A tyrosine sits on a loop of the Stormageddonvirus Holliday junction resolvase, offering a binder an aromatic ring flanked by backbone groups that can hydrogen-bond. Nearby, a target helix presents a valine among charged residues, then ends at a glycine.

The target sequence: MKEHFKAHEAHVCDVLEVSPTIASGSKWYDTGDGVDRDAYAAWPIQFDAKCTIQRSYSIQRGFMAGAVRKAVESGKRFLLPLRFVDDDGQHGDYVVMPLDDYAELLATARAYWSEHEG

The starting design, a 94-residue minibinder: NSSSSSASSNLSPSFFERLMEAARRFLREVEELKKASKGGEITEEIINTLARLLYIISYLAREGGREDFRKVLEKVKKTDSLDKILEIIRKLLQ

Here is the predicted structure of the unmutated complex.
């Protein structure tokens, strides 16, 4: 379990190009597992990575609401990376995020590709 | 201090006030970055800090049920002067 959590957290930081919260310097308002290292990063994120060897993971409503509110106080979007690991050590990585934040990201991506068409 | 018809708010009064204070802190940061900029240049730091501020305002508009905040966001989208944008936001956050 501890090995899977550490591997997952390291992978999330690598893919999203962020640092673990401890490595990014200690500031009272930077909470969660990872934050952007650049104080002026565009579209900054905050995340709390979860990893399980079970077939499912229950996301508690209060946890999501609290994590989102903390991120919003810093002007950041909250992400919940989830890793499911099977007995063979293979895994699947997913992310849960507020729908409105995803809608903004999707609209931005669509606008970008439309401008670069043709 | 009281403004708006927030009958459909999903936010507690204490959390609403914390977000208002966070927005005011980001506004001050944008104003400080603008004052420090050479020749009035609009830097990436200004743009990205303003974007964080606008995200908080958009959250307050949506989750706080604040039509006045939503109208400010629409007005800001039509405004091409940083000074005017900051004045509009400053009045909103009073």
């Amino acid at each position: 379990m501890k090995e899977h959590f550490k591997a997952h957290e390291a992978h999330v930081c690598d893919v999203l190009e962020v640092s673990p919260t401890i490595a990014s310097g200690s500031k009272w308002y930077d909470t969660g597992d990872g934050v952007d290292r650049d104080a002026y990063a565009a579209w900054p994120i905050q995340f709390d990575a979860k990893c399980t060897i079970q077939r499912s993971y229950s996301i508690q409503r209060g946890f999501m609401a609290g994590a989102v509110r903390k991120a919003v106080e810093s002007g950041k979007r909250f992400l919940l990376p989830l890793r499911f690991v099977d007995d063979d050590g293979q895994h699947g990585d997913y992310v849960v995020m507020p729908l409105d934040d995803y809608a903004e990201l999707l609209a931005t991506a669509r606008a970008y590709w439309s401008e670069h068409e043709g | 201090n009281s403004s708006s018809s927030s009958a459909s708010s999903n936010l507690s009064p204490s959390f609403f006030e914390r977000l208002m204070e966070a927005a005011r802190r980001f506004l001050r940061e944008v104003e400080e970055l603008k004052k420090a900029s050479k020749g009035g240049e609009i830097t990436e730091e200004i743009i990205n800090t303003l974007a964080r501020l606008l995200y908080i305002i958009s959250y307050l508009a949506r989750e706080g049920g604040r039509e006045d905040f939503r109208k400010v966001l629409e007005k800001v989208k039509k405004t091409d002067s940083l000074d005017k944008i900051l004045e509009i936001i400053r009045k909103l956050l009073q």

The binder's first two helices cover that loop, around target Y40, and that helix, around target V72. All structures and binding outcomes here come from computation, and none from measurement. Substitutions are always in the binder, and each design is built from and compared with the best so far, the working design.

What does Y to F at position 55 do? Predicted binding is about the same, so tyrosine stays. On the second helix, either ring lies against target V72, G75, K76 and R77. Phenylalanine loses the contact and hydrogen bond with target D101, suggesting that the hydroxyl adds little.

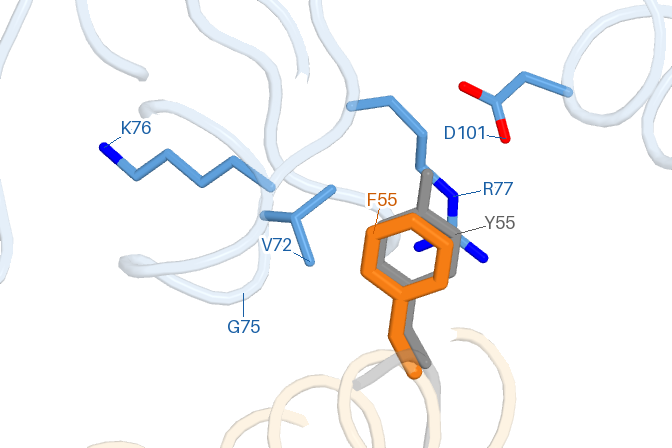
Y to F at position 55, old side chain gray and new orange, with target V72, G75, K76, R77 and D101 in blue. Only one of the repeated predictions is pictured each time, with dashes for its possible hydrogen bonds; the text goes by what most predictions agree on, which may be fewer bonds.

How about E to Q at position 29, R to Q at 52 and I to M at 56? This design underperforms in silico. Position 29 only grazes target Y40 either way. Q52 hydrogen-bonds to the target backbone at A41, where arginine reaches A39 and S74. M56 adds contact with target E73, while binder Y55 loses target G75 and K76. No single substitution can take the blame.

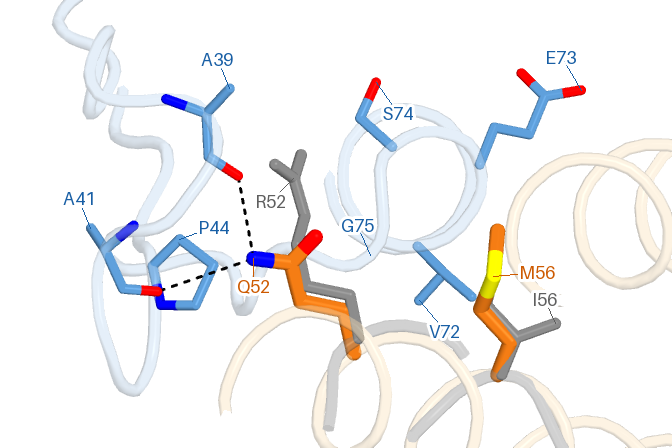
R to Q at position 52 and I to M at 56, with target A39, A41, E73, S74 and G75.

And A to D at position 22? Predicted binding is far weaker. This first-helix alanine just brushes target E73, and with aspartate the binder cannot be placed reliably. A larger, negative side chain beside a glutamate plausibly brings crowding and repulsion.

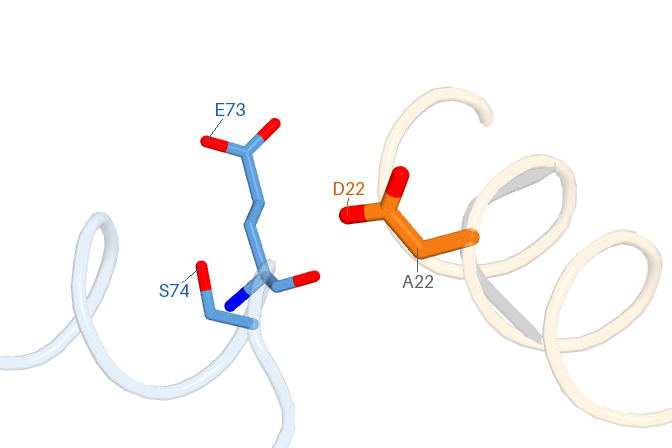
A to D at position 22, overlaid on the earlier pose, with target E73 and S74.

What follows from F to Q at position 15, A to G at 22 and T to V at 49? The combination outperforms in silico and becomes the working design. V49 rests against target Y40, which threonine hardly reaches; trading a hydroxyl for a methyl may suit that ring. Q15 keeps target R69 but releases E73, which G22 still only skims. Binder I56 gains target V72, and binder Y59 gains target R69. Near target D100, binder R62 stops packing and the like charge of binder E63 is no longer close. The credit belongs to the set.

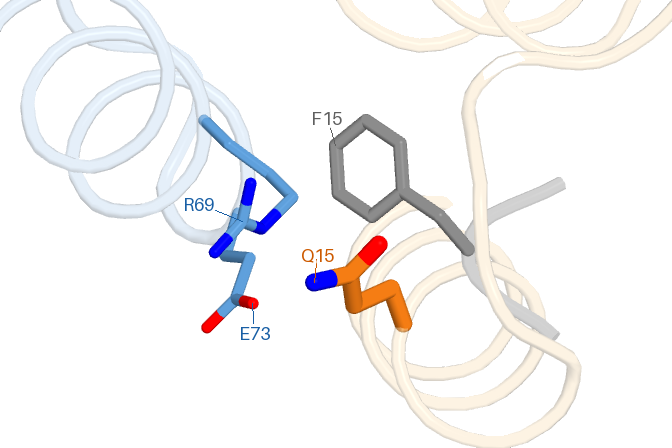
F to Q at position 15, with target R69 and E73.

How does I to T at position 56 fare? It underperforms the working design in silico. Isoleucine, on the second helix, spans target V72 and G75; threonine reaches only V72, and binder Y55 also loses G75. Despite new contacts from binder F26 and R52, a small polar residue seems to cover this patch poorly.

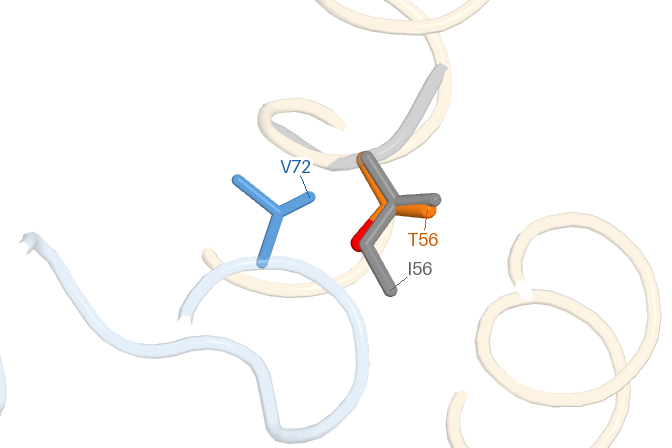
I to T at position 56, the old binder overlaid on the new pose, with target V72.

What about Q to E at position 15? Predicted binding holds level, and glutamine stays. Glutamate keeps the contact with target R69 and adds a salt bridge, whose benefit may be offset by the cost of drawing charges away from water.

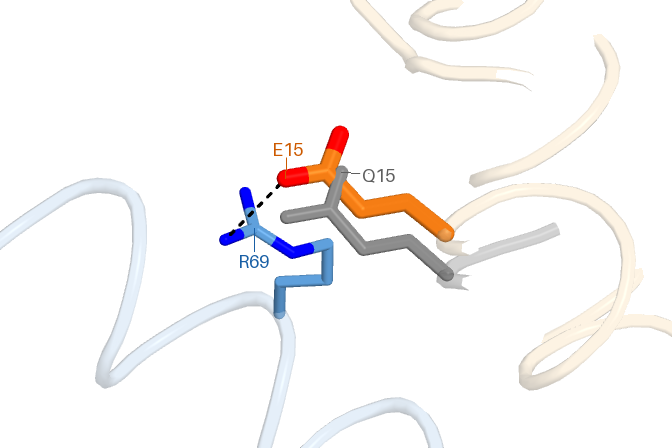
Q to E at position 15, with target R69.

What happens with L to V at position 19, N to L at 48 and R to K at 52? The design roughly ties in silico and is set aside. V19 exchanges target V72 and E73 for R69. L48 still touches target Y40 but cannot hydrogen-bond to its backbone, and binder E29 and L33 lose that tyrosine too. K52, still long and positive, bonds to the backbone of target A39, so gains may mask losses.

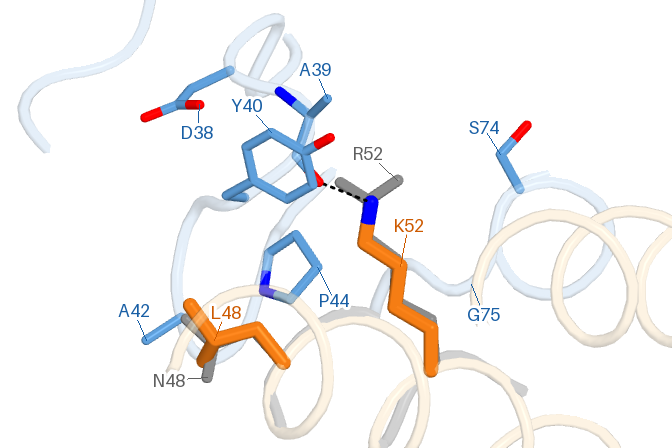
R to K at position 52 and N to L at 48, with target A39, Y40, A42, P44 and G75.

And Q to K at position 15, L to I at 19 and R to Y at 52? The design underperforms by a wide margin in silico. No trustworthy complex emerges, so contacts cannot explain why. Lysine might repel target R69, or tyrosine might fit badly where arginine lies against target P44 and G75.

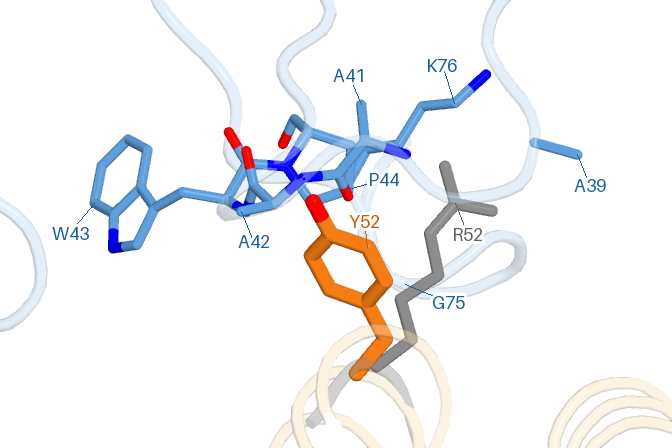
R to Y at position 52, overlaid on the earlier pose, with target A39, A41, P44 and G75.

Where does Y to N at position 59 lead? To much weaker predicted binding. From the second helix, tyrosine covers target R69 and V72, while asparagine retains only V72. A broad ring probably matters for reaching across both the valine and the arginine's hydrocarbon stem.

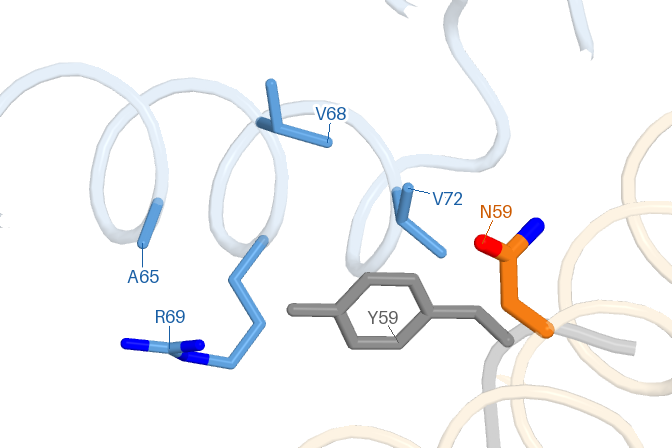
Y to N at position 59, with target A65, V68, R69 and V72.

What does E to Y at position 45 bring? Little changes in silico, and glutamate remains. Both side chains lean on target Y40 from the second helix, and the ring finds no additional partner.

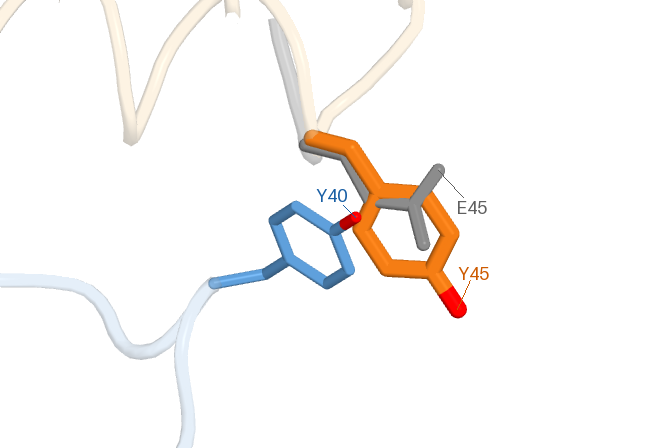
E to Y at position 45, with target Y40.

How about V to I at position 49? Predicted binding is stronger, making this the working design. Both residues contact target Y40, but isoleucine's extra carbon may fill the space more snugly. Binder R52 gains a hydrogen bond to the backbone of target A41 and is no longer near the positive target K76. Target G75 now meets binder F26 instead of Y55. Part of the benefit may therefore be indirect.

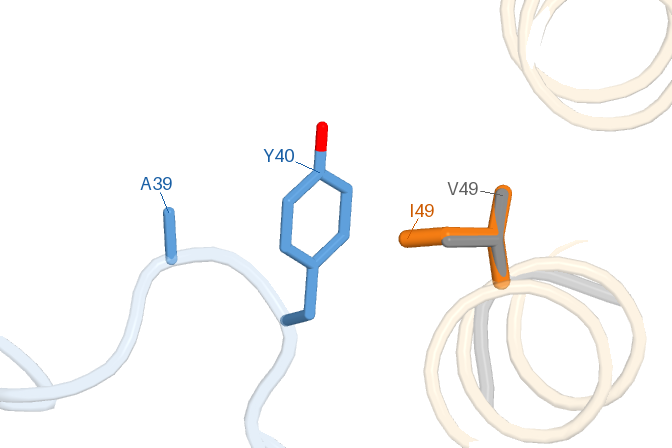
V to I at position 49, with target A39 and Y40.

What does R to Q at position 52 do alone? It underperforms in silico. Arginine bonds to the target backbone at A39 and A41 while lying against P44 and G75. The shorter, neutral glutamine keeps only A41 and P44, apparently unable to bridge the two loops.

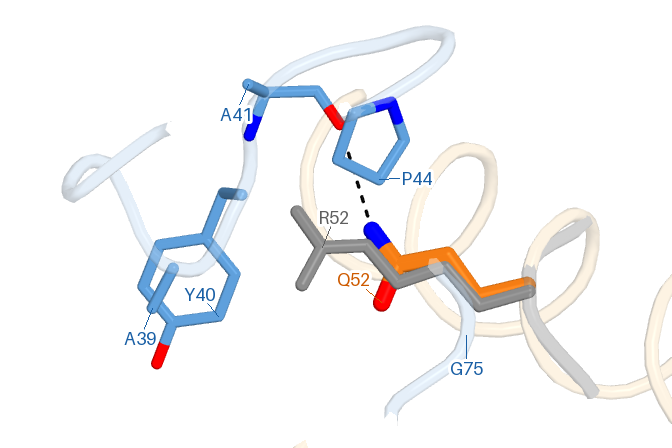
R to Q at position 52, with target A39, A41, P44 and G75.

What if K to R at position 35 and A to G at 36 accompany R to Q at 52? Predicted binding is again weaker than the working design's. Neither first-helix position has a lasting target contact, before or after. Q52 again loses target A39 and G75, the likely cause, although binder E29 gains a hydrogen bond to target Y40.

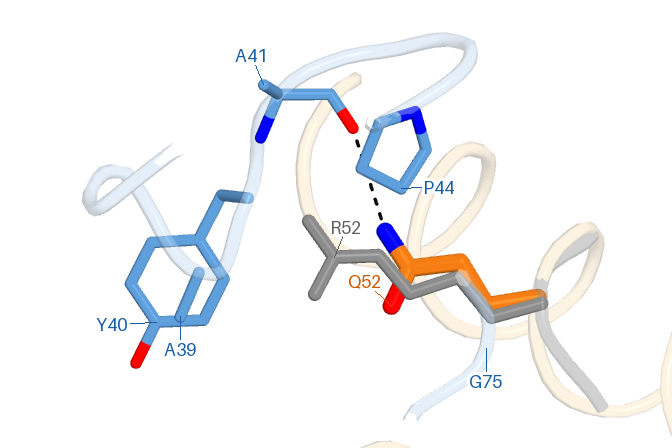
R to Q at position 52, with target A39, Y40, A41, P44 and G75.

And L to I at position 86? The computed result is essentially unchanged, so leucine stays. On the fourth helix, neither of these similar hydrophobic residues steadily engages the target.

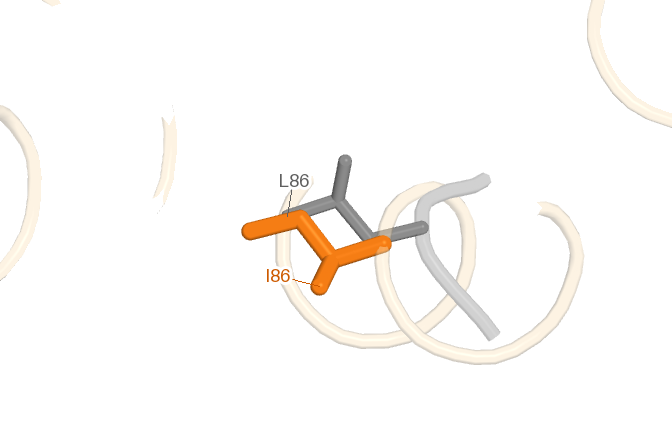
L to I at position 86, with no target residue near enough to draw.

What comes of R to L at position 52? Predicted binding is far weaker. Leucine preserves contact with target P44 and G75 but has no side-chain donor for the backbone of A39 or A41, and binder L33 loses target Y40. Together with glutamine's milder loss, this suggests that the hydrogen bonds matter beyond filling space.

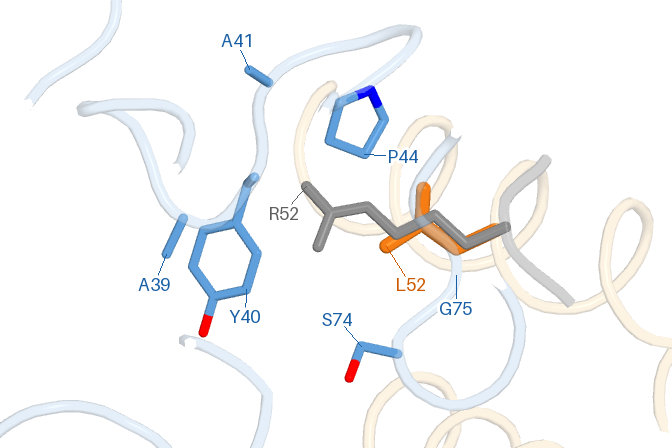
R to L at position 52, with target A39, A41, P44 and G75.

How do E to L at position 29, N to I at 48 and Y to W at 59 fare? Together they underperform in silico. W59 adds target V68 to R69 and V72. However, L29 loses a faint contact with target Y40, and I48 touches that tyrosine while giving up the bond to its backbone and contact with target A41 and A42. Binder L33 also loses Y40, and binder R52 trades its bond to target A41 for one to S74, near the like-charged K76. The loop losses may outweigh any gain, but tryptophan is not tested alone.

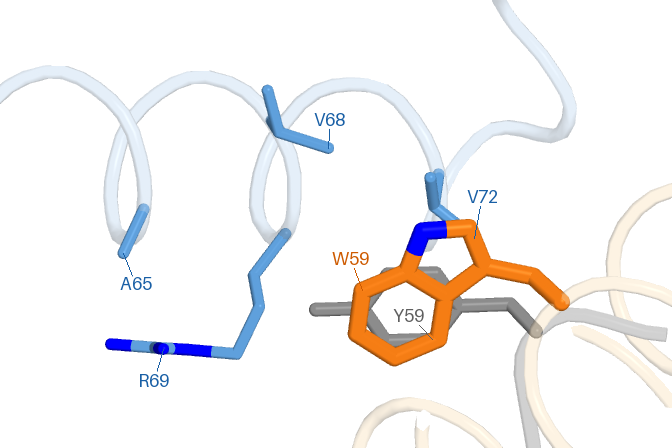
Y to W at position 59, with target A65, V68, R69 and V72.

The best design overall carries F to Q at position 15, A to G at 22 and T to I at 49, by way of valine. Its predicted binding is far stronger than the starting design's, and its interface is modelled with confidence.

Its sequence: NSSSSSASSNLSPSQFERLMEGARRFLREVEELKKASKGGEITEEIINILARLLYIISYLAREGGREDFRKVLEKVKKTDSLDKILEIIRKLLQ

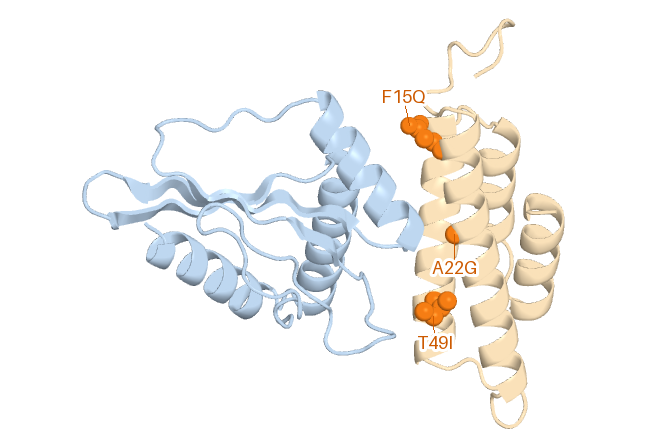
The final complex, target pale blue and binder pale orange, with side chains that differ from the start as orange spheres.

So what does this target want? At its Y40 loop, the predictions favor a hydrophobic isoleucine at binder position 49 and a long, positive hydrogen-bond donor at 52, with arginine best supported. Binder N48 adds a backbone bond, though its value is never isolated. Along the target's R69, V72 and G75, they favor an aromatic ring at binder position 59 and isoleucine at 56, beside a ring at 55 whose hydroxyl appears optional. Binder position 22 seems best kept small and uncharged.

The predictions disfavor aspartate at binder position 22, glutamine or leucine at 52, and small polar residues at 56 or 59. An added salt bridge at 15 or ring at 45 earns no clear computed gain.